Scientist: The target is the bacterial antirestriction protein ArdR: MQFKKKIADEFRQNERPDLKGGVVVIFENEVSGWMNELRDPQHWEPGCVAIDENNKMWLAVGGNPYDGAMEWRKIPEARIARK

The starting nanobody, numbered sequentially along its chain, is: QVQLVESGGGLVQAGDSLRLSCAASGRTSSILAMAWFRQAPGKEREFVAAINFIARKTYYADSVRGRFTISKDNAKNTVNLRMNSLKSEDTAIYYCAADEDAYNARYYKEDWFAYWGQGTQVTVSS

Predicted starting complex, target first:
């Protein structure tokens, strides 16, 4: 999870500084997408992690790769706050 | 507003190749994904291929994987669909679609995309 924060920060700062707010979505430790706000878990393969500008994270869970995920599940801050 | 215009459709024979193009104009800097869908007579519109501009990844329906290639033209806001080894079941109206989010899924649904072209007919005769 710590590497996901770094990946998201590098994306926001270096790749697409024009994309403000929203969530950077990471899959298998690579940037896989972006949304202007957290929504529509069914648009994302289960296992995607969304991270906002405040480093809050959600995991796409349930469903399958064809139908997408069923929900965004909040990742506990204890894992995020570790760094 | 974003405008999408497809081109390159036509009548071909089974086994032939075709290249479709989709040109985007308007507020194109907000587009993060583009896709091709198709609709055969009497059927629902179905996903063909998508390109995620953020991940720089391409996605294909199983029925076209290995035969079709979606790509983005580096110099333009244009996405192409190269269709090889065409079959009669590929006959359809092909639609270009675009959205301001970049998704990551194996199969894309039409209601995920905000902008649509008017379509271009592809007919594959046996």
């Amino acid at each position: 999870m710590q590497f996901k924060k770094k990946i998201a920060d590098e994306f926001r700062q270096n790749e697409r500084p024009d994309l403000k707010g929203g969530v950077v979505v990471i899959f298998e430790n690579e940037v896989s997408g972006w949304m202007n706000e957290l929504r529509d878990p069914q648009h994302w393969e289960p296992g995607c992690v969304a991270i906002d500008e405040n480093n809050k994270m959600w995991l796409a869970v349930g469903g399958n790769p064809y139908d997408g995920a069923m929900e965004w599940r909040k990742i506990p801050e204890a894992r995020i706050a570790r760094k | 507003q974003v405008q999408l215009v497809e081109s390159g459709g036509g009548l071909v024979q089974a086994g032939d190749s075709l290249r479709l193009s989709c040109a985007a104009s308007g507020r194109t800097s907000s587009i993060l994904a583009m896709a091709w869908f198709r609709q055969a007579p009497g059927k629902e519109r179905e996903f063909v291929a998508a390109i995620n501009f953020i991940a720089r990844k391409t996605y294909y329906a199983d029925s076209v994987r290995g035969r079709f290639t979606i790509s983005k033209d580096n110099a333009k806001n244009t996405v192409n669909l190269r269709m090889n080894s065409l079959k009669s079941e590929d006959t359809a109206i092909y639609y270009c679609a675009a959205d301001e989010d970049a998704y990551n899924a194996r199969y894309y649904k039409e209601d995920w995309f905000a902008y649509w072209g008017q379509g271009t007919q592809v007919t594959v005769s046996s």

Where does it sit?

Colleague: Its CDR2 meets the target's F11 and the strand around S32 to W34, while CDR3 reaches H43, W44, E45 and the loop bearing P65 and Y66. All structures and effects on binding here are computed, not measured. Each candidate is compared with the parent, the best design so far.

Scientist: Substitutions are always in the binder. What about A102Y, where the CDR3 alanine's backbone hydrogen-bonds to the target's W34 backbone?

Colleague: The calculation strongly disfavors it and cannot place the binder reliably. With the backbones so close, a tyrosine ring probably has no room.

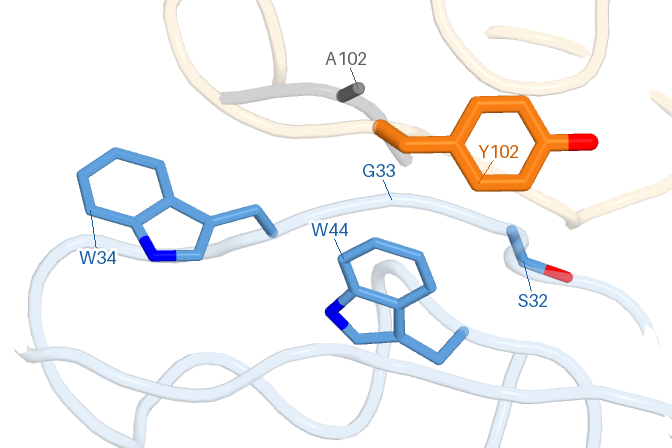
A102Y near the target's G33 and W34, with the old side chain gray, the new one orange and target residues blue. The close-ups each come from a single predicted structure, whose polar contacts are dashed; the discussion ignores those that don't recur across predictions.

Scientist: And I54Q/Y103A? I54 in CDR2 rests on the target's F11 and G33, and Y103 in CDR3 on H43.

Colleague: Heavily disfavored, with no dependable pose. Polar glutamine may suit F11 poorly, but the lost tyrosine ring could also matter.

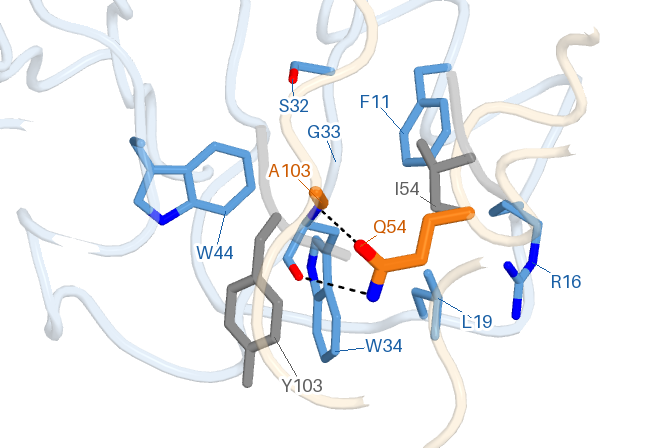
I54Q/Y103A with the target's F11, G33 and W44.

Scientist: D101L/Y103I/R106E is all CDR3. D101 touches the target's M35 and salt-bridges R39, Y103 meets H43, and R106 lies on P65 and Y66, bonding to the P65 backbone.

Colleague: This is also strongly disfavored, and its placement is uncertain. Removing a salt bridge and reversing a charge are both plausible causes.

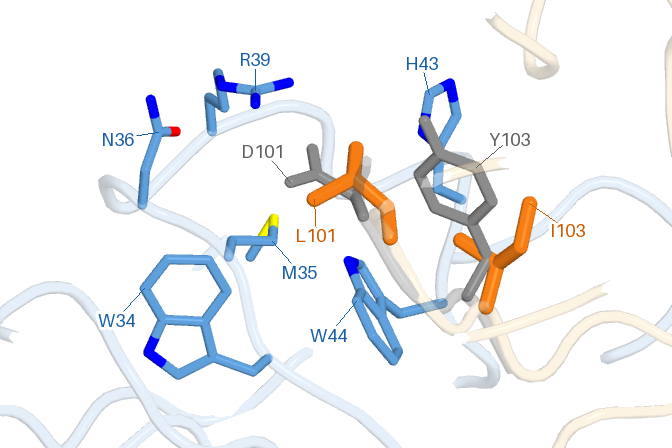
D101L/Y103I near the target's M35, R39 and H43.

Scientist: What of L32M/R106K? L32 in CDR1 leans on the target's W34, and R106 on P65 and Y66.

Colleague: The calculation is indifferent. Methionine keeps W34 and adds L19, and lysine preserves arginine's contacts, though a few others, including A102's backbone bond, disappear. Similar chemistry seems to give a similar fit.

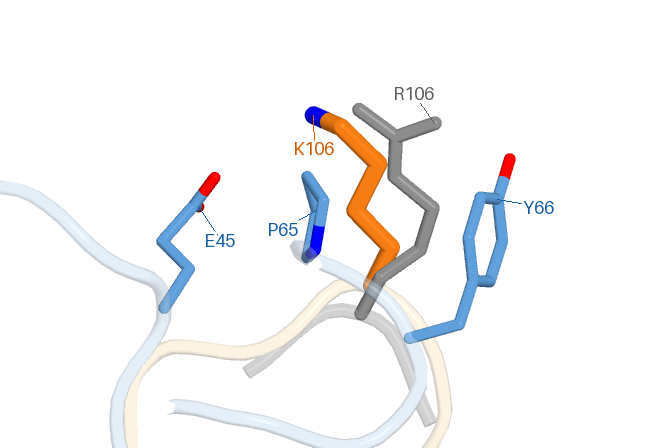
R106K beside the target's E45, P65 and Y66.

Scientist: Take I54V alone, shortening the side chain on the target's F11 and G33.

Colleague: Essentially unchanged, so the parent stays. Valine reaches both residues, suggesting that a smaller branched hydrocarbon suffices.

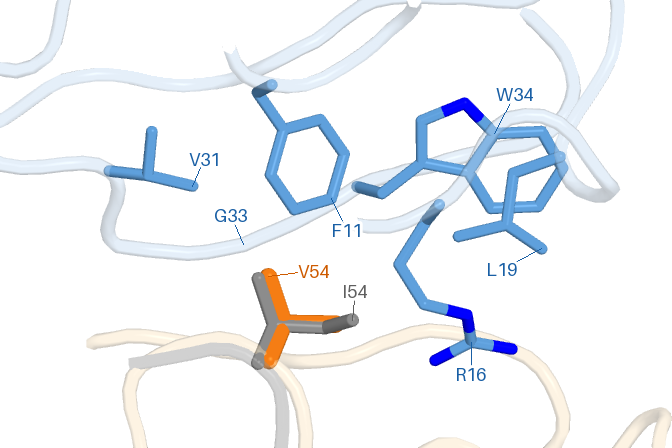
I54V with the target's F11 and G33.

Scientist: How does L32Y/I54R/Y107F fare? The old residues touch the target's W34, F11 with G33, and Y66, respectively.

Colleague: It is sharply disfavored, without a trustworthy complex. A charge against F11 or extra bulk against W34 might be responsible.

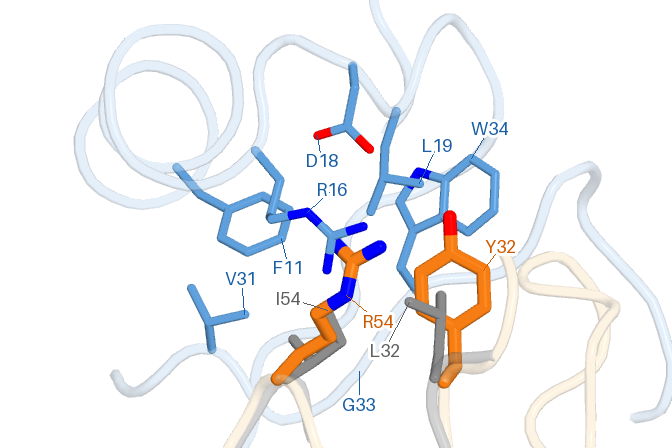
L32Y/I54R, superimposed on the parent's pose, near the target's F11 and W34.

Scientist: R56S/Y103E replaces a CDR2 arginine paired with the target's E15 and the tyrosine on H43.

Colleague: The calculation disfavors it by a wide margin and settles on no clear arrangement. Losing the ion pair may hurt, as may putting an acid near the target's aromatic rings.

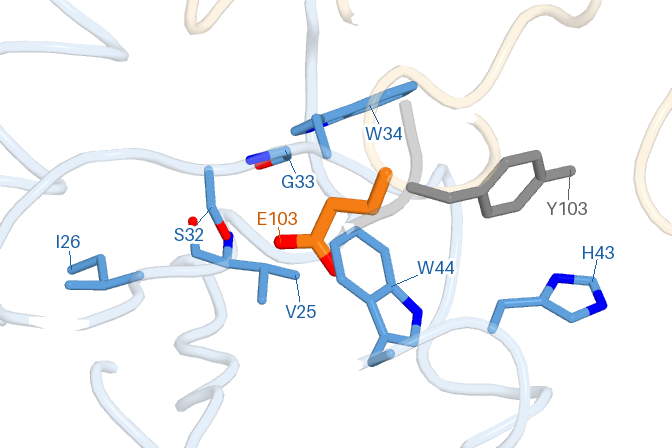
Y103E, superimposed on the parent's pose, near the target's H43 and W44.

Scientist: And Y103P, at that same contact with H43?

Colleague: Neither favored nor disfavored, and not kept. Proline still meets H43, while A102 gains the target's G33 and R106 a salt bridge to E45. An aromatic ring is apparently dispensable here.

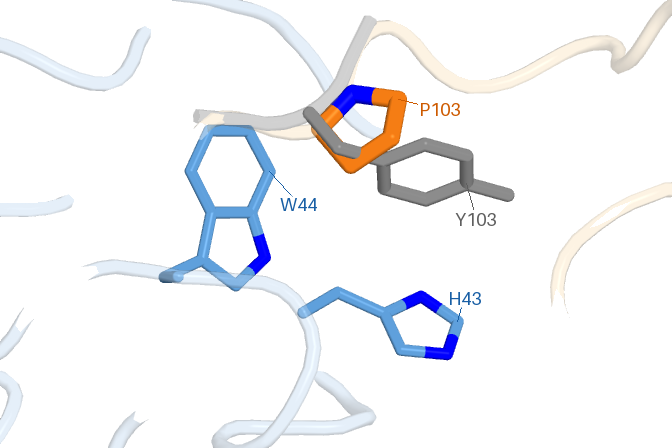
Y103P beside the target's H43 and W44.

Scientist: A55Y enlarges a CDR2 alanine lying against the target's S32.

Colleague: That is disfavored, and the pose becomes doubtful. Space beside the strand is probably limited.

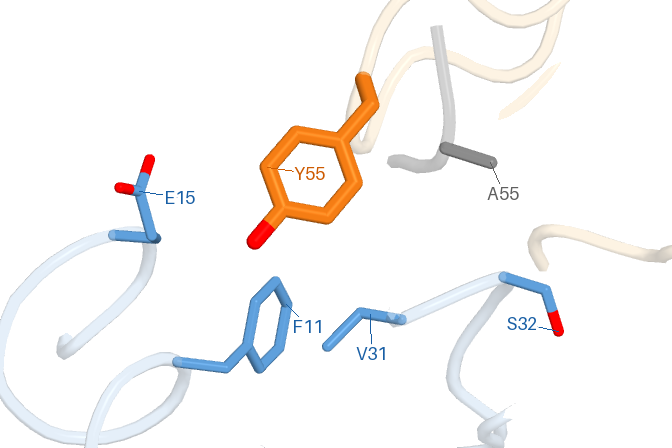
A55Y near the target's V31 and S32.

Scientist: In L32Q/A102G, both old residues meet the target's W34, leucine by packing and alanine through its backbone.

Colleague: The calculation favors it, making it the parent. Q32 still lies against W34 and now hydrogen-bonds to its backbone, while G102 only grazes the target. The binder's S29 gains a bond to R16, and I54 spreads onto V31 and S32, although A55 loosens. The glutamine's new bond or glycine's flexibility could explain the gain.

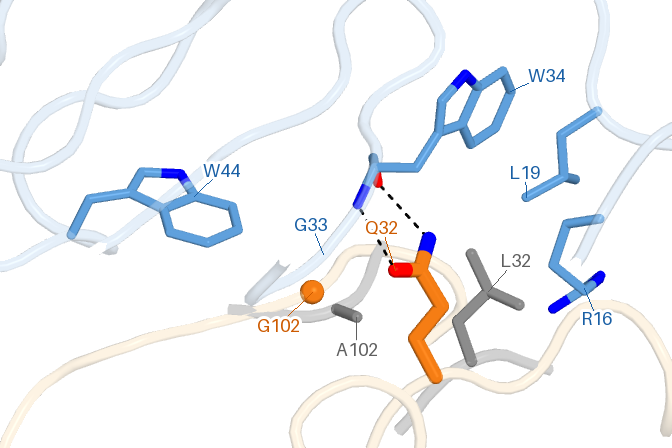
L32Q/A102G around the target's G33 and W34.

Scientist: What about A105I? That CDR3 alanine just brushes the target's H43 and P65.

Colleague: It is strongly favored and carried forward. Isoleucine nestles against H43, Y66 and G68, and the binder's N104 trades a hydrogen bond to S32 for one to E45. The larger nonpolar side chain likely fills space that alanine leaves empty.

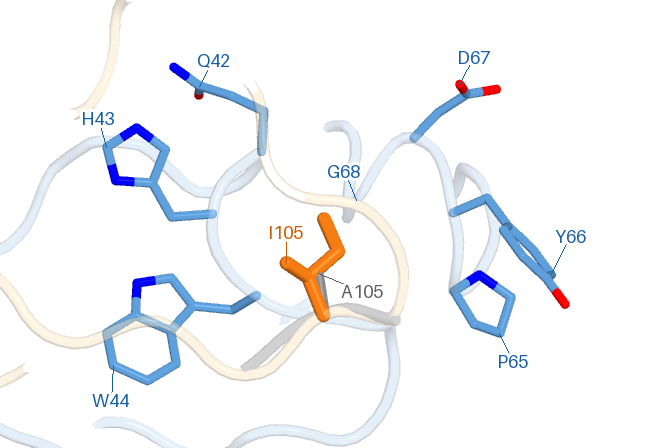
A105I among the target's H43, Y66 and G68.

Scientist: Consider N52D/N104A/R106S. N52 in CDR2 bonds to the target's S32 backbone. N104 sits among F27, S32, W44 and C48, bonding to H43 and E45, and R106 covers P65 and Y66.

Colleague: The calculation heavily disfavors the set, leaving the pose unresolved. Trimming the well-connected N104 is a likely cost, though nothing isolates it.

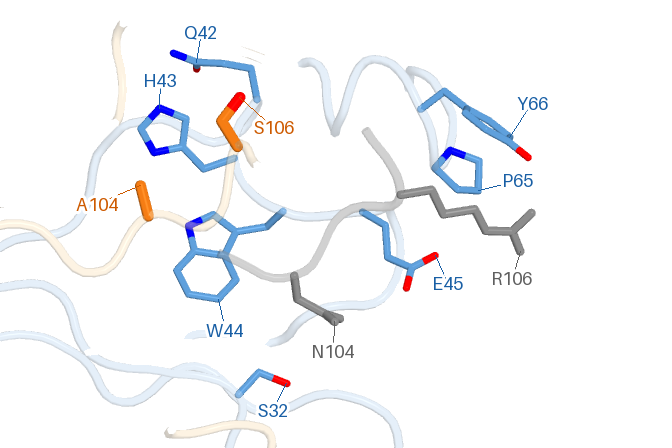
N104A/R106S, superimposed on the parent's pose, near the target's W44, E45 and Y66.

Scientist: N52K/A55Q/R106L also changes the residues on the target's S32 backbone and P65 loop, plus an alanine now skimming V31 and S32.

Colleague: Again strongly disfavored, with no reliable placement. Longer side chains may crowd the strand, and leucine lacks the positive charge shared by arginine and lysine.

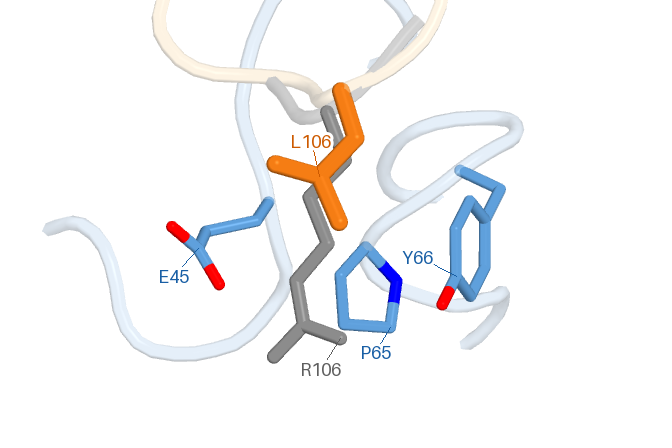
R106L beside the target's E45, P65 and Y66.

Scientist: And I54W/D101A/I105V? I54 covers the target's F11 and V31 to G33, D101 pairs with R39 close to D40, and I105 meets H43, Y66 and G68.

Colleague: The calculation comes down hard against it. Tryptophan adds R16, but A101 loses its hold, valine settles on H43 and W44, and the CDR1 hydrogen bonds vanish. Those losses presumably outweigh the added contact.

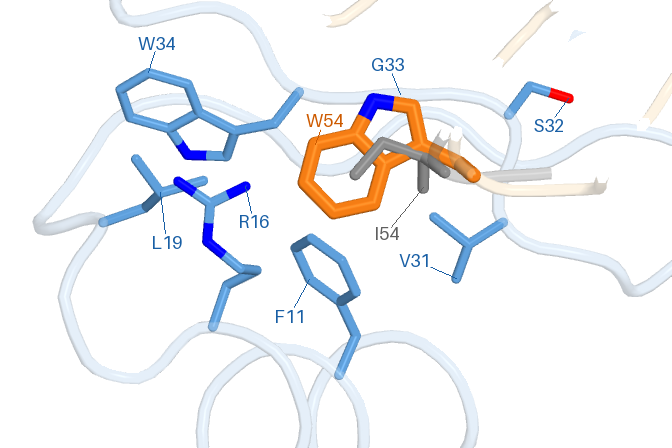
I54W with the target's F11, R16 and G33.

Scientist: Y103G/I105L/E110D alters the tyrosine on the target's H43, the isoleucine reaching Y66 and G68, and a CDR3 glutamate with no lasting contact.

Colleague: It is disfavored. G103 hardly makes contact, D110 stays free, and leucine lies on H43 and W44, leaving Y66 and G68. The binder's K57 and K109 gain salt bridges to E30 and D67, which apparently fail to offset the lost packing.

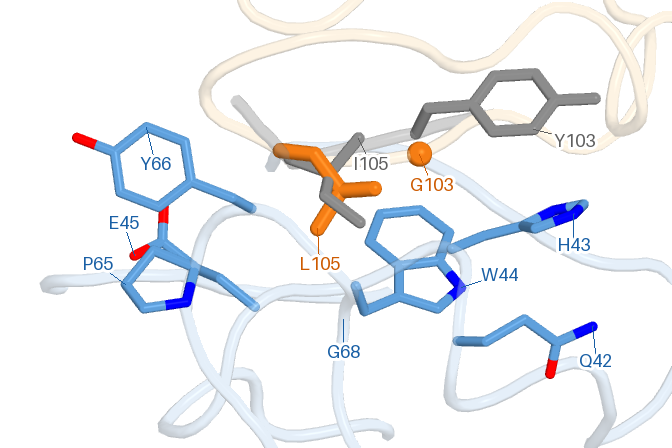
Y103G/I105L near the target's H43, W44 and Y66.

Scientist: D101E lengthens the acid that pairs with the target's R39, near D40.

Colleague: It is strongly disfavored. Glutamate keeps both the salt bridge and the like-charged neighbor, so the contacts don't explain the drop.

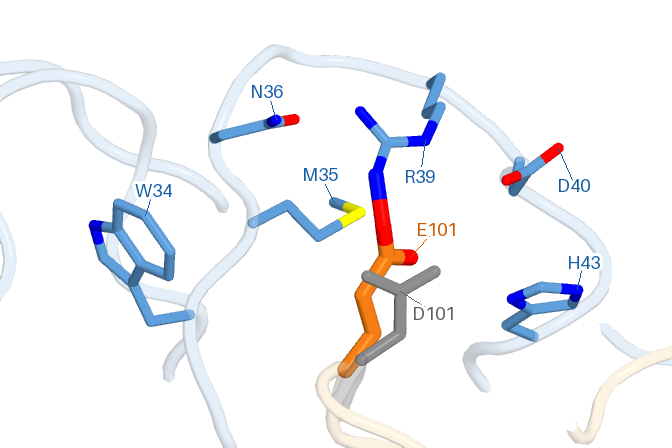
D101E beside the target's R39 and D40.

Scientist: What about R56G/D101E/I105T? R56 now has no stable partner, D101 pairs with the target's R39, and I105 spans H43, Y66 and G68.

Colleague: The calculation disfavors this heavily too. E101 keeps R39 and adds M35, threonine shifts to H43 and W44, and N104 loses several contacts. D101E is costly alone, so the others' share is unclear.

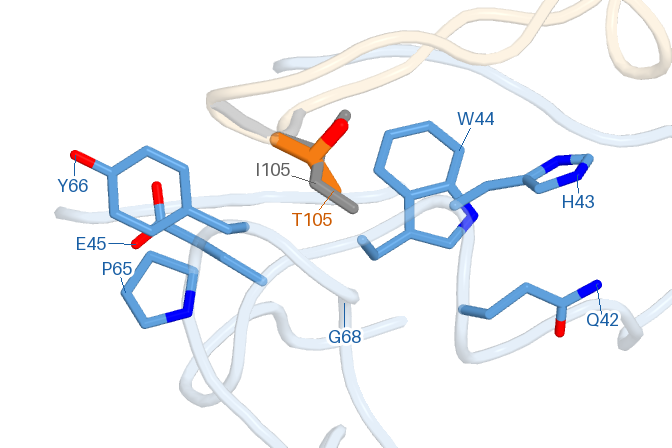
I105T near the target's H43, W44 and Y66.

Scientist: I54K/R106W swaps the residues lying on the target's F11 patch and on P65 and Y66.

Colleague: Sharply disfavored, with no convincing pose. Lysine may pay for burying its charge, or tryptophan may fit the loop poorly.

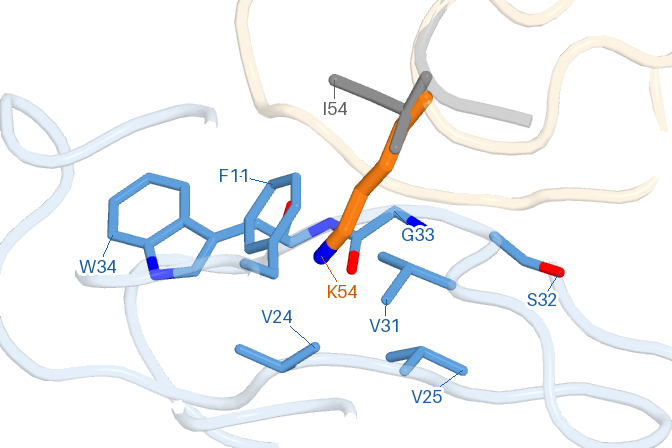
I54K, superimposed on the parent's pose, near the target's F11 and G33.

Scientist: And R56G/K57R/Y108F? K57 in CDR2 lightly touches the target's F27, while R56 and CDR3's Y108 have no persistent contacts.

Colleague: This one is favored by the calculation and becomes the parent. R57 lies on F27 and salt-bridges E28 and E30, while G56 and F108 stay clear of the target. Arginine's flat, charged tip suits a ring flanked by acids, making it the likely contributor, though it is not isolated.

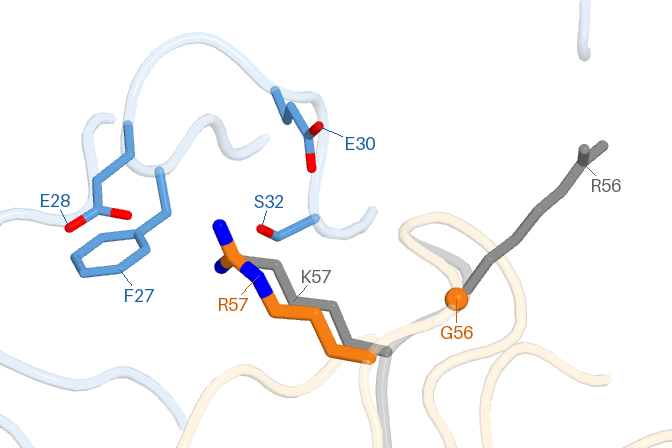
R56G/K57R with the target's F27, E28 and E30.

Scientist: Which design is best overall?

Colleague: That one, carrying L32Q/R56G/K57R/A102G/A105I/Y108F. It is strongly favored over the start, with a confidently predicted interface. Its sequence is: QVQLVESGGGLVQAGDSLRLSCAASGRTSSIQAMAWFRQAPGKEREFVAAINFIAGRTYYADSVRGRFTISKDNAKNTVNLRMNSLKSEDTAIYYCAADEDGYNIRYFKEDWFAYWGQGTQVTVSS

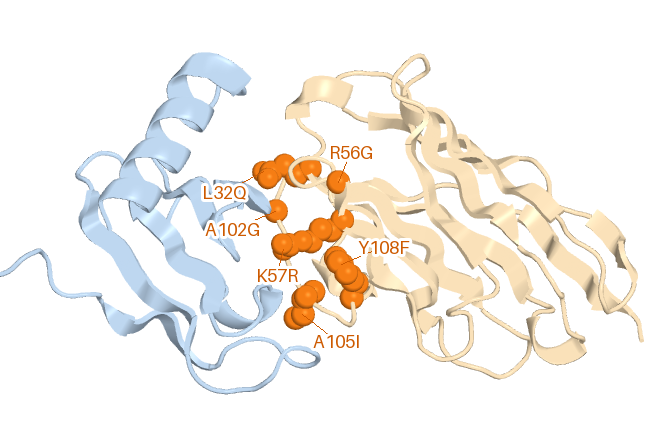
The final complex, target pale blue and binder pale orange, with side chains that differ from the start as orange spheres.

Scientist: So what does this target want from a binder?

Colleague: The predictions most clearly favor isoleucine at binder position 105, against the target's H43, Y66 and G68. Valine, leucine and threonine miss Y66 and G68, though each comes with other substitutions. They also favor aspartate over glutamate at 101, facing R39, and small residues at 55 and 102, where tyrosine is disfavored. Position 54 takes isoleucine or valine against F11, 103 tolerates tyrosine or proline, and 106 arginine or lysine.

From combined substitutions, and so less certainly, they favor glutamine at 32 for the target's W34 backbone, arginine at 57 for F27, E28 and E30, and keeping the hydrogen-bonding asparagines at 52 and 104. On the same evidence, avoid polar, charged or bulky residues at 54, and keep the positive charge at 106.